The binder covered a mostly helical face of a Curtobacterium tetratricopeptide repeat protein, where alanine, valine and leucine side chains lay among charged and polar ones. It was an antibody Fv, with one heavy and one light variable domain.

Target sequence: MSEYDVLVAECVGTALEAVMRQHRGKALLANGETERAVEDFQRAVELRRTADPVLLASAEQGLAVARARVDRGSSQPKWRATGW

Starting design: VH: QVQLVQSGAEVKKPGSSVKVSCKASGGNSRLYYLHWVRQAPGQGLEWMGIIISTRDTAYYNQRFKGRVTITADESTSTAYMELSSLRSEDTAVYYCARIDPEFDNFDSLAVWGQGTLVTVSS VL: DIVMTQTPLSLSVTPGQPASISCRSSQSLVQLDGLTLLHWYLQKPGQSPQLLIYEVSNRASGVPDRFSGSGSGTDFTLKISRVEAEDVGVYYCMQSLQSPVTFGQGTKLEIK

Folding the sequences together gives this model.
């Protein structure tokens, strides 16, 4: 984790930033730091707009998974509102 | 666990089109991003393209560009692959595949549909 | 396109014996700062492909530890320490570094 924090900071504004944010995003997800993972994947997606489609898809997939886990981890069990 | 359930086998004539569906169900039914891969009888696997559902944008293997259209409908959790101007060489099993979001692996095809046989014959 | 070349194309193994399958890419798959986007699939007779190993050496969920992957750069290996009857099928390597996504030709594993 701290190793990736240093690597991302060193790569901001360089050609490697998207790659390093993807790496940290994956590590943050594995470590349960889902809100931070969302930020990294969102930035990776922005940086990969014109990249190879499979790399863009990887970043966007990471973002979608991270957002779903934020919702799942912070959400109460779904309460049905039908009949109100 | 999520499953990708594809539409049934089809027999088509040369020059026609086929549209294969792929529905995500059971567990997390979001489509996320779907790849389409085909396999001619006795042959290997051939990637056809991917749809990126958040942008409603598909990317194709250039050898199929012009004949393949990949679409998705998130409201029904269903993706579609349409192949036009069918030839006998298009006889194959067509698969949809995506990541498994529970395993943090975003670069491999962890979940596969059961396959749809499309037979092109006169 | 990145060409993926598998050897051997066919392999016949006595149950309980090891097996080894090679995959070579036409260009390095490690161009993304230590990410090596090389994966292995098994297609059992009559079934869809199933993910076996991702990112060179990581076993997918439920895959027995007799399966292992290794390699770097352009040369990758899948090993089965003790082949069992349920391991029959066709093994494919795949790269997902750049489009089009490409597979090796497949290696058919049979029990003799």
């Amino acid at each position: 984790m701290s190793e990736y924090d240093v690597l991302v900071a060193e790569c901001v504004g360089t050609a490697l930033e998207a790659v390093m944010r993807q790496h940290r995003g994956k590590a943050l997800l594995a470590n349960g730091e889902t809100e931070r993972a969302v930020e990294d994947f969102q930035r990776a997606v922005e940086l990969r707009r014109t990249a190879d489609p499979v790399l863009l898809a990887s970043a966007e997939q990471g973002l979608a998974v991270a957002r779903a886990r934020v919702d799942r981890g912070s959400s109460q069990p779904k309460w049905r509102a039908t009949g109100w | 666990q999520v499953q990708l359930v594809q539409s049934g086998a089809e027999v088509k004539k040369p020059g026609s089109s086929v549209k294969v569906s792929c529905k995500a169900s059971g567990g997390n039914s979001r489509l996320y991003y779907l790849h389409w891969v085909r396999q001619a009888p006795g042959q290997g696997l051939e990637w056809m393209g991917i749809i990126i559902s958040t942008r409603d944008t598909a990317y194709y293997n250039q050898r199929f560009k012009g004949r393949v259209t990949i679409t998705a409908d998130e409201s029904t959790s269903t993706a579609y692959m349409e192949l036009s101007s069918l030839r006998s060489e298009d006889t194959a099993v067509y698969y949809c595949a995506r990541i498994d979001p529970e395993f943090d692996n975003f670069d491999s095809l962890a979940v596969w549909g059961q396959g749809t046989l499309v037979t092109v014959s006169s | 396109d990145i060409v993926m070349t598998q050897t051997p194309l066919s392999l016949s193994v006595t149950p309980g014996q090891p097996a080894s399958i090679s995959c070579r890419s036409s260009q390095s798959l490690v161009q993304l700062d230590g990410l090596t986007l090389l994966h292995w699939y098994l297609q059992k007779p009559g079934q869809s492909p199933q993910l076996l190993i991702y990112e060179v050496s990581n076993r997918a969920s439920g895959v027995p530890d007799r399966f292992s992957g290794s390699g770097s750069g352009t040369d990758f290996t899948l090993k089965i320490s003790r082949v069992e009857a349920e391991d029959v099928g066709v093994y494919y390597c795949m790269q997902s570094l750049q489009s089009p996504v490409t597979f090796g030709q497949g290696t058919k594993l049979e029990i003799k």

Every structure, and every gain, loss or lack of effect, was computed rather than measured. Numbering is sequential along each chain. Binder residues are marked heavy or light, and all others belong to the target. Each step edited the best design so far, called the parent.

## Step 1: heavy D104Q/F106I

In CDR-H3, heavy D104 formed a salt bridge with R69, while heavy F106 sat among K26, L29, F41, S58, Q61, G62 and V65. Replacing both was predicted to leave binding about the same, so the parent stayed. Heavy Q104 lay against A30, and heavy I106 touched K26 and F41, with a backbone hydrogen bond to Q61. These contacts may have offset the lost bridge and packing.

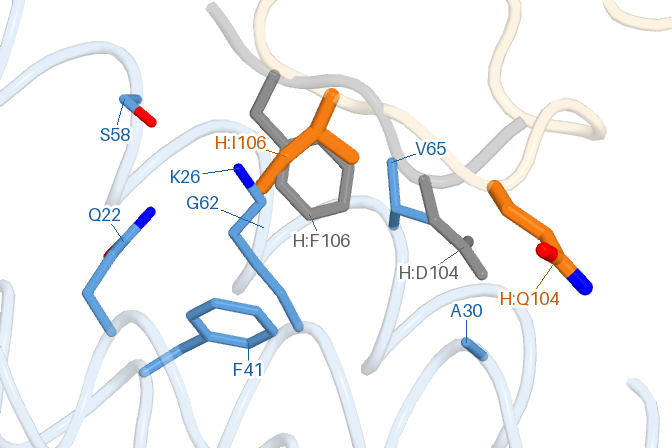
Heavy D104Q/F106I near K26, A30, F41 and V65, with old side chains gray, new ones orange and target residues blue. These views use one predicted model apiece and draw its polar contacts as dashes; a bond that most other predictions lack is treated as absent in the text.

## Step 2: heavy I52V, light Q98G

Heavy I52 rested on L56 and A57, and light Q98 only grazed D52 and V54. Shortening both was expected to make little difference, and neither edit was kept. Heavy V52 just reached E60, and light G98 brushed D52. Heavy Y33 gained contact with A57, perhaps covering for the smaller valine.

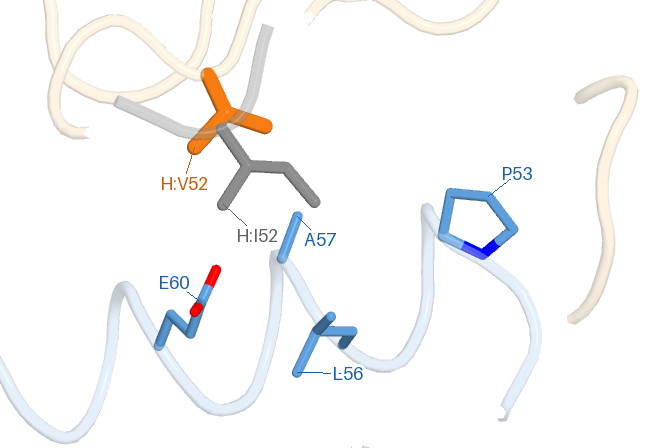
Heavy I52V beside P53, L56, A57 and E60.

## Step 3: heavy I52V/D104L

The isoleucine on L56 and A57 again became valine, while the aspartate paired with R69 became leucine. The pair was predicted to improve binding and became the parent. Heavy L104 packed against L29 and A30, and heavy V52 skimmed E60. Heavy Y33 gained contacts with A57 and E60, though heavy F106 lost L29 and S58. Leucine plausibly suited the nonpolar patch better than aspartate or glutamine, but it was never tested alone.

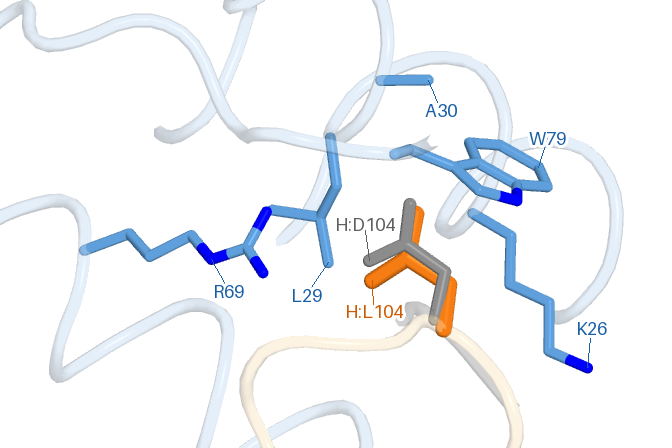
Heavy D104L among K26, L29, A30 and R69.

## Step 4: heavy E102W, light E55I

Two glutamates became hydrophobic: heavy E102, salt-bridged to R72, and light E55, at the edge of K26. This was predicted to destabilize the complex severely and was discarded. No reliable bound arrangement emerged, so there were no new contacts to read. Lost charge pairing or added bulk could have been responsible, at either position.

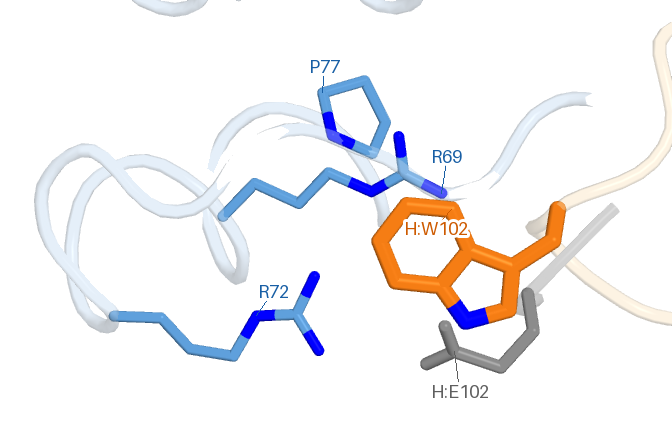
Heavy E102W near R69, R72 and P77, with the variant overlaid on the parent's pose.

## Step 5: light N58F/S99R

Light N58 had no lasting contact with the target, whereas light S99 held D52 through backbone and side-chain hydrogen bonds. The edits were expected to hurt badly, and the parent stood. The variant could not be placed on the target with confidence. Although its charge complements D52, arginine may have been too long to reproduce serine's close bonding; an effect of the phenylalanine could not be excluded.

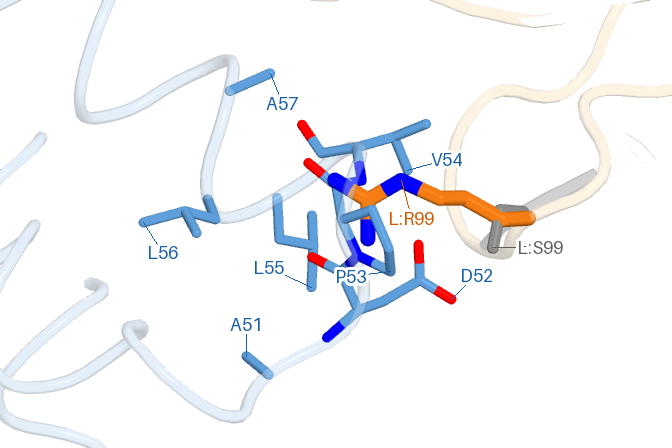
Light S99R near D52, P53 and V54, with the variant overlaid on the parent's pose.

## Step 6: heavy E102Y

The glutamate bridged to R72 was now changed alone, to tyrosine. Predicted binding hardly moved, and the edit was set aside. Heavy Y102 made only glancing contact with R69. The bridge therefore looked dispensable, which suggested that tryptophan's bulk or light E55I lay behind step 4.

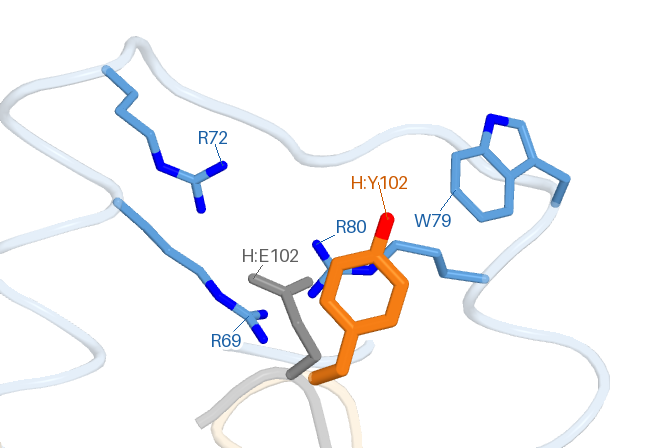
Heavy E102Y beside R69, R72, W79 and R80.

## Step 7: heavy F103S, light Q31E

Heavy F103 made no consistent contact, and light Q31 sat loosely by V19, R48 and L55. Together the edits were predicted to stabilize the complex, and both were carried forward. Light E31 formed a salt bridge with R48 and settled against V19 and L55, while heavy S103 stayed unengaged. Glutamate added a complementary charge with little change of shape, a likely explanation, although the serine's share was unknown.

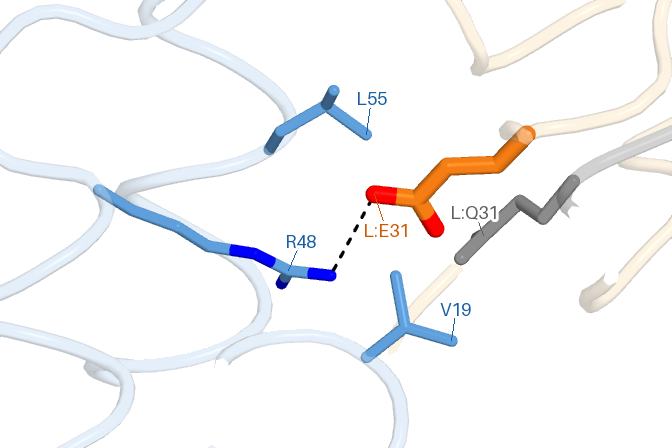
Light Q31E with V19, R48 and L55.

## Step 8: heavy Y33T

In the parent, the ring of heavy Y33 leaned on Q61. Threonine was expected to help, and this variant became the parent. Heavy T33 made backbone and side-chain hydrogen bonds with Q61, and heavy V52 gained packing against A57. A short hydroxyl side chain probably met the glutamine's amide more easily than the long ring could.

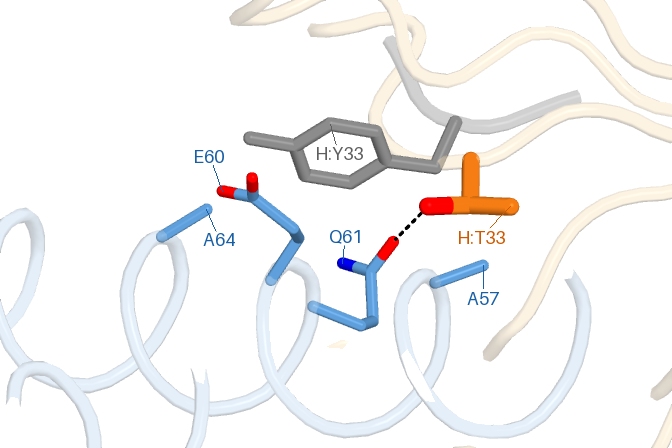
Heavy Y33T facing A57, E60, Q61 and A64.

## Step 9: heavy F106W

Heavy F106 occupied the pocket formed by K26, F41, Q61, G62 and V65. The larger ring was predicted to impair binding, so phenylalanine stayed. Heavy W106 kept those neighbors, reached L29 and hydrogen-bonded to the S58 backbone, while light D33 replaced light L32 against V19. These contacts did not explain the loss. Crowding was one possibility, consistent with the tolerance of isoleucine in step 1.

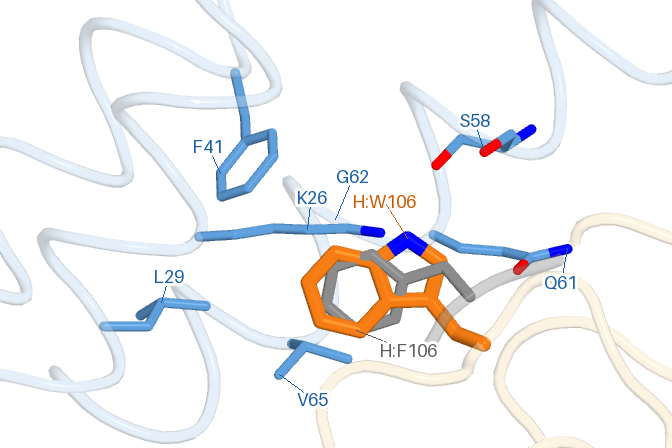
Heavy F106W among K26, L29, F41, S58, Q61, G62 and V65.

## Step 10: heavy T33S, light L35D

Heavy T33 was hydrogen-bonded to Q61, and light L35 lay against H23. Binding was predicted to improve, and both edits entered the parent. Heavy S33 packed against Q61 and retained the backbone bond. Light D35 formed a salt bridge with K26, which lost a backbone hydrogen bond with heavy L104. The new charge pair seemed the likelier source of the gain, though neither edit was isolated.

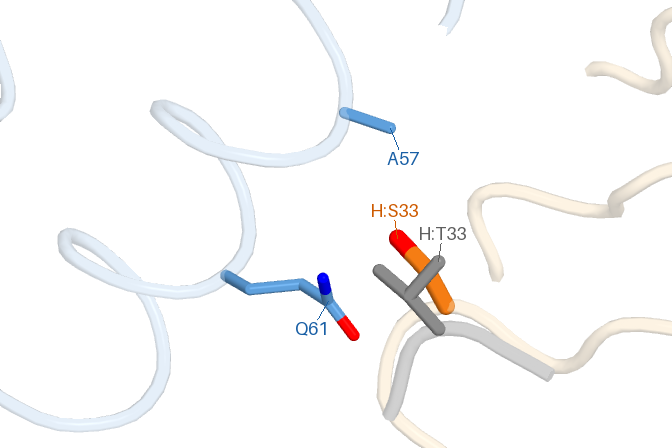
Heavy T33S next to A57 and Q61.

## Step 11: heavy R30E

This edit reversed the charge of heavy R30, which rested on A68. It was expected neither to help nor to hurt and was not retained. Heavy E30 found no stable partner, suggesting that the A68 contact contributed little.

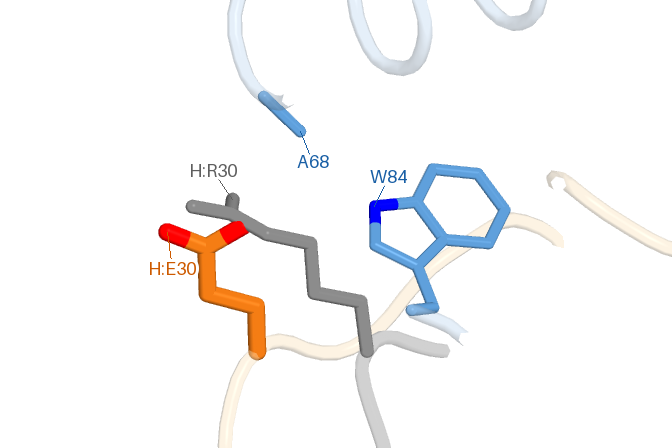
Heavy R30E near A68 and W84, with the parent overlaid on the variant's pose.

## Step 12: heavy I99N, light S99Y

Heavy I99 packed against Q61, and light S99 still held its hydrogen bonds to D52. The combination was predicted to impair binding sharply and was dropped. Heavy N99 hydrogen-bonded to Q61, light Y99 traded D52 for packing against P53 and V54, and heavy P101 lost its backbone bond to R69. Both large losses involving light S99 pointed to the D52 bonds, although each came with a second edit.

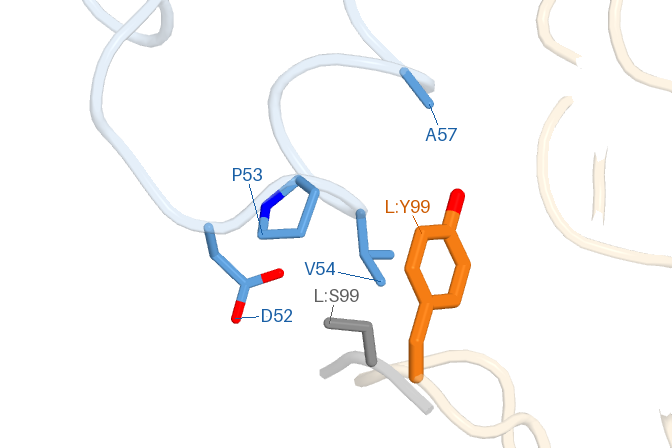
Light S99Y beside D52, P53, V54 and A57.

## Step 13: heavy V52L

Heavy V52 touched A57 and E60. With leucine, the predicted stability of the complex was essentially unchanged, and valine remained. Heavy L52 lay on L56 and A57. Heavy R55 lost both its packing on E60 and its unfavorable closeness to R49, heavy S33 lost its bond to Q61, and heavy F106 regained S58. These shifts may have cancelled out.

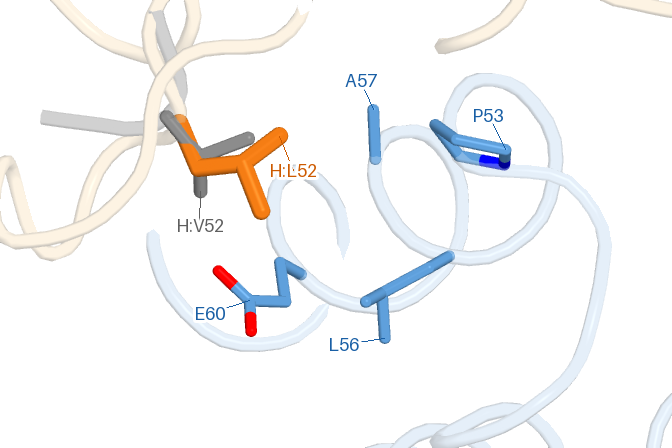
Heavy V52L with P53, L56, A57 and E60.

## Step 14: heavy S33T/V52I

One carbon each was added to heavy S33, on Q61, and heavy V52, on A57 and E60. The expected effect was neutral, leaving the parent in place. Both positions kept their contacts; heavy T33 added A57 and heavy I52 added L56, while heavy R30 left A68. Apparently either position could absorb a small change in size.

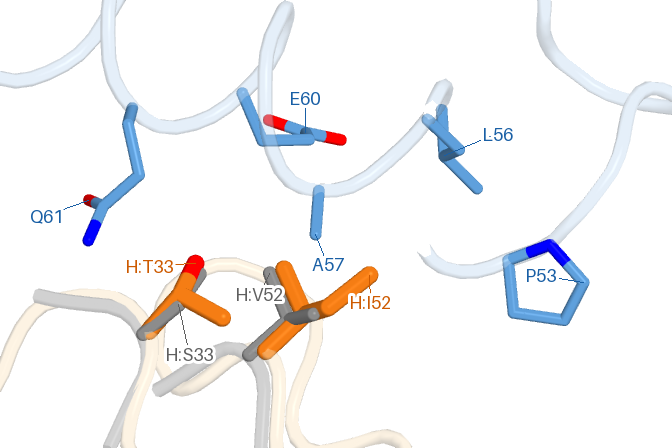
Heavy S33T/V52I along L56, A57, E60 and Q61.

## Step 15: heavy I99P, light L97I

Heavy I99 lay against Q61, and light L97 skirted D52, V54 and L55. The edits were predicted neither to stabilize nor to destabilize the complex appreciably and were not adopted. Each new residue kept the old one's neighbors. Nearby gains, including a hydrogen bond from heavy T54 to E60, may have balanced losses such as the bond from heavy S33 to Q61.

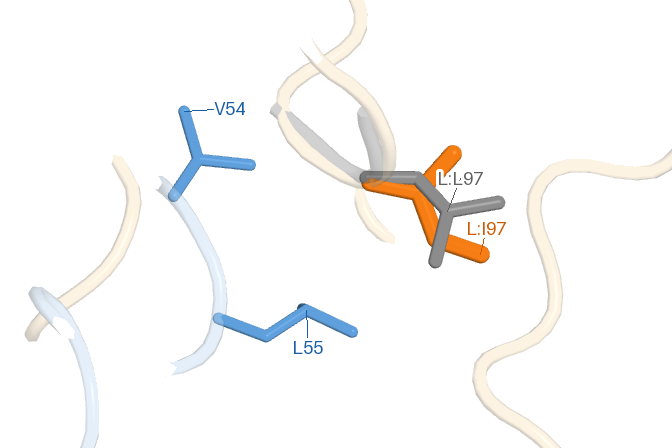
Light L97I next to V54 and L55.

## The final design and what the target favored

The best design came from step 10. It carried heavy Y33S/I52V/F103S/D104L and light Q31E/L35D, which together were predicted to improve binding greatly over the start.

Final design: VH: QVQLVQSGAEVKKPGSSVKVSCKASGGNSRLYSLHWVRQAPGQGLEWMGIIVSTRDTAYYNQRFKGRVTITADESTSTAYMELSSLRSEDTAVYYCARIDPESLNFDSLAVWGQGTLVTVSS VL: DIVMTQTPLSLSVTPGQPASISCRSSQSLVELDGDTLLHWYLQKPGQSPQLLIYEVSNRASGVPDRFSGSGSGTDFTLKISRVEAEDVGVYYCMQSLQSPVTFGQGTKLEIK

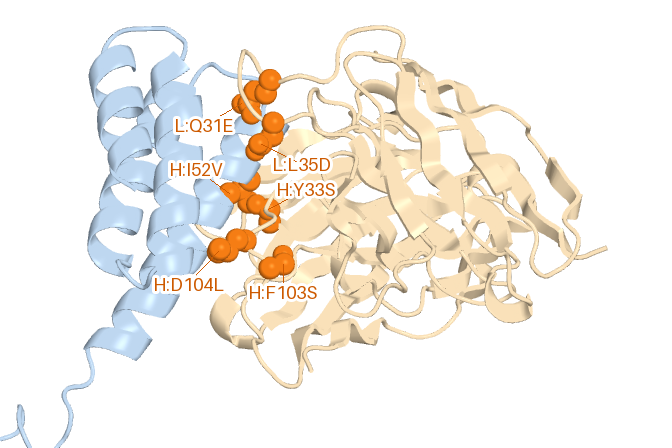
The whole final complex, with the target pale blue, the binder pale orange and side chains that differ from the start as orange spheres.

The predictions favored a hydrophobic center in CDR-H3, with heavy F106 in the pocket by F41 and V65 and heavy L104 on L29 and A30. Beside it, Q61 was best met by a small hydroxyl residue, serine or threonine, at heavy 33, with nonpolar packing from heavy 99. Heavy 52 accepted valine, isoleucine or leucine, while the charges at heavy 30 and 102 appeared optional.

On the light chain, the favored designs set acids against the target's basic residues: light E31 at R48, and light D35 and light E55 at K26. They also kept the small light S99 hydrogen-bonded to D52.

The predictions argued against tryptophan at heavy 106. Less certainly, because the edits came in pairs, they disfavored bulky residues at light 99 and the combination of heavy E102W with light E55I. Matching size and charge to each patch appeared to matter more than adding contacts.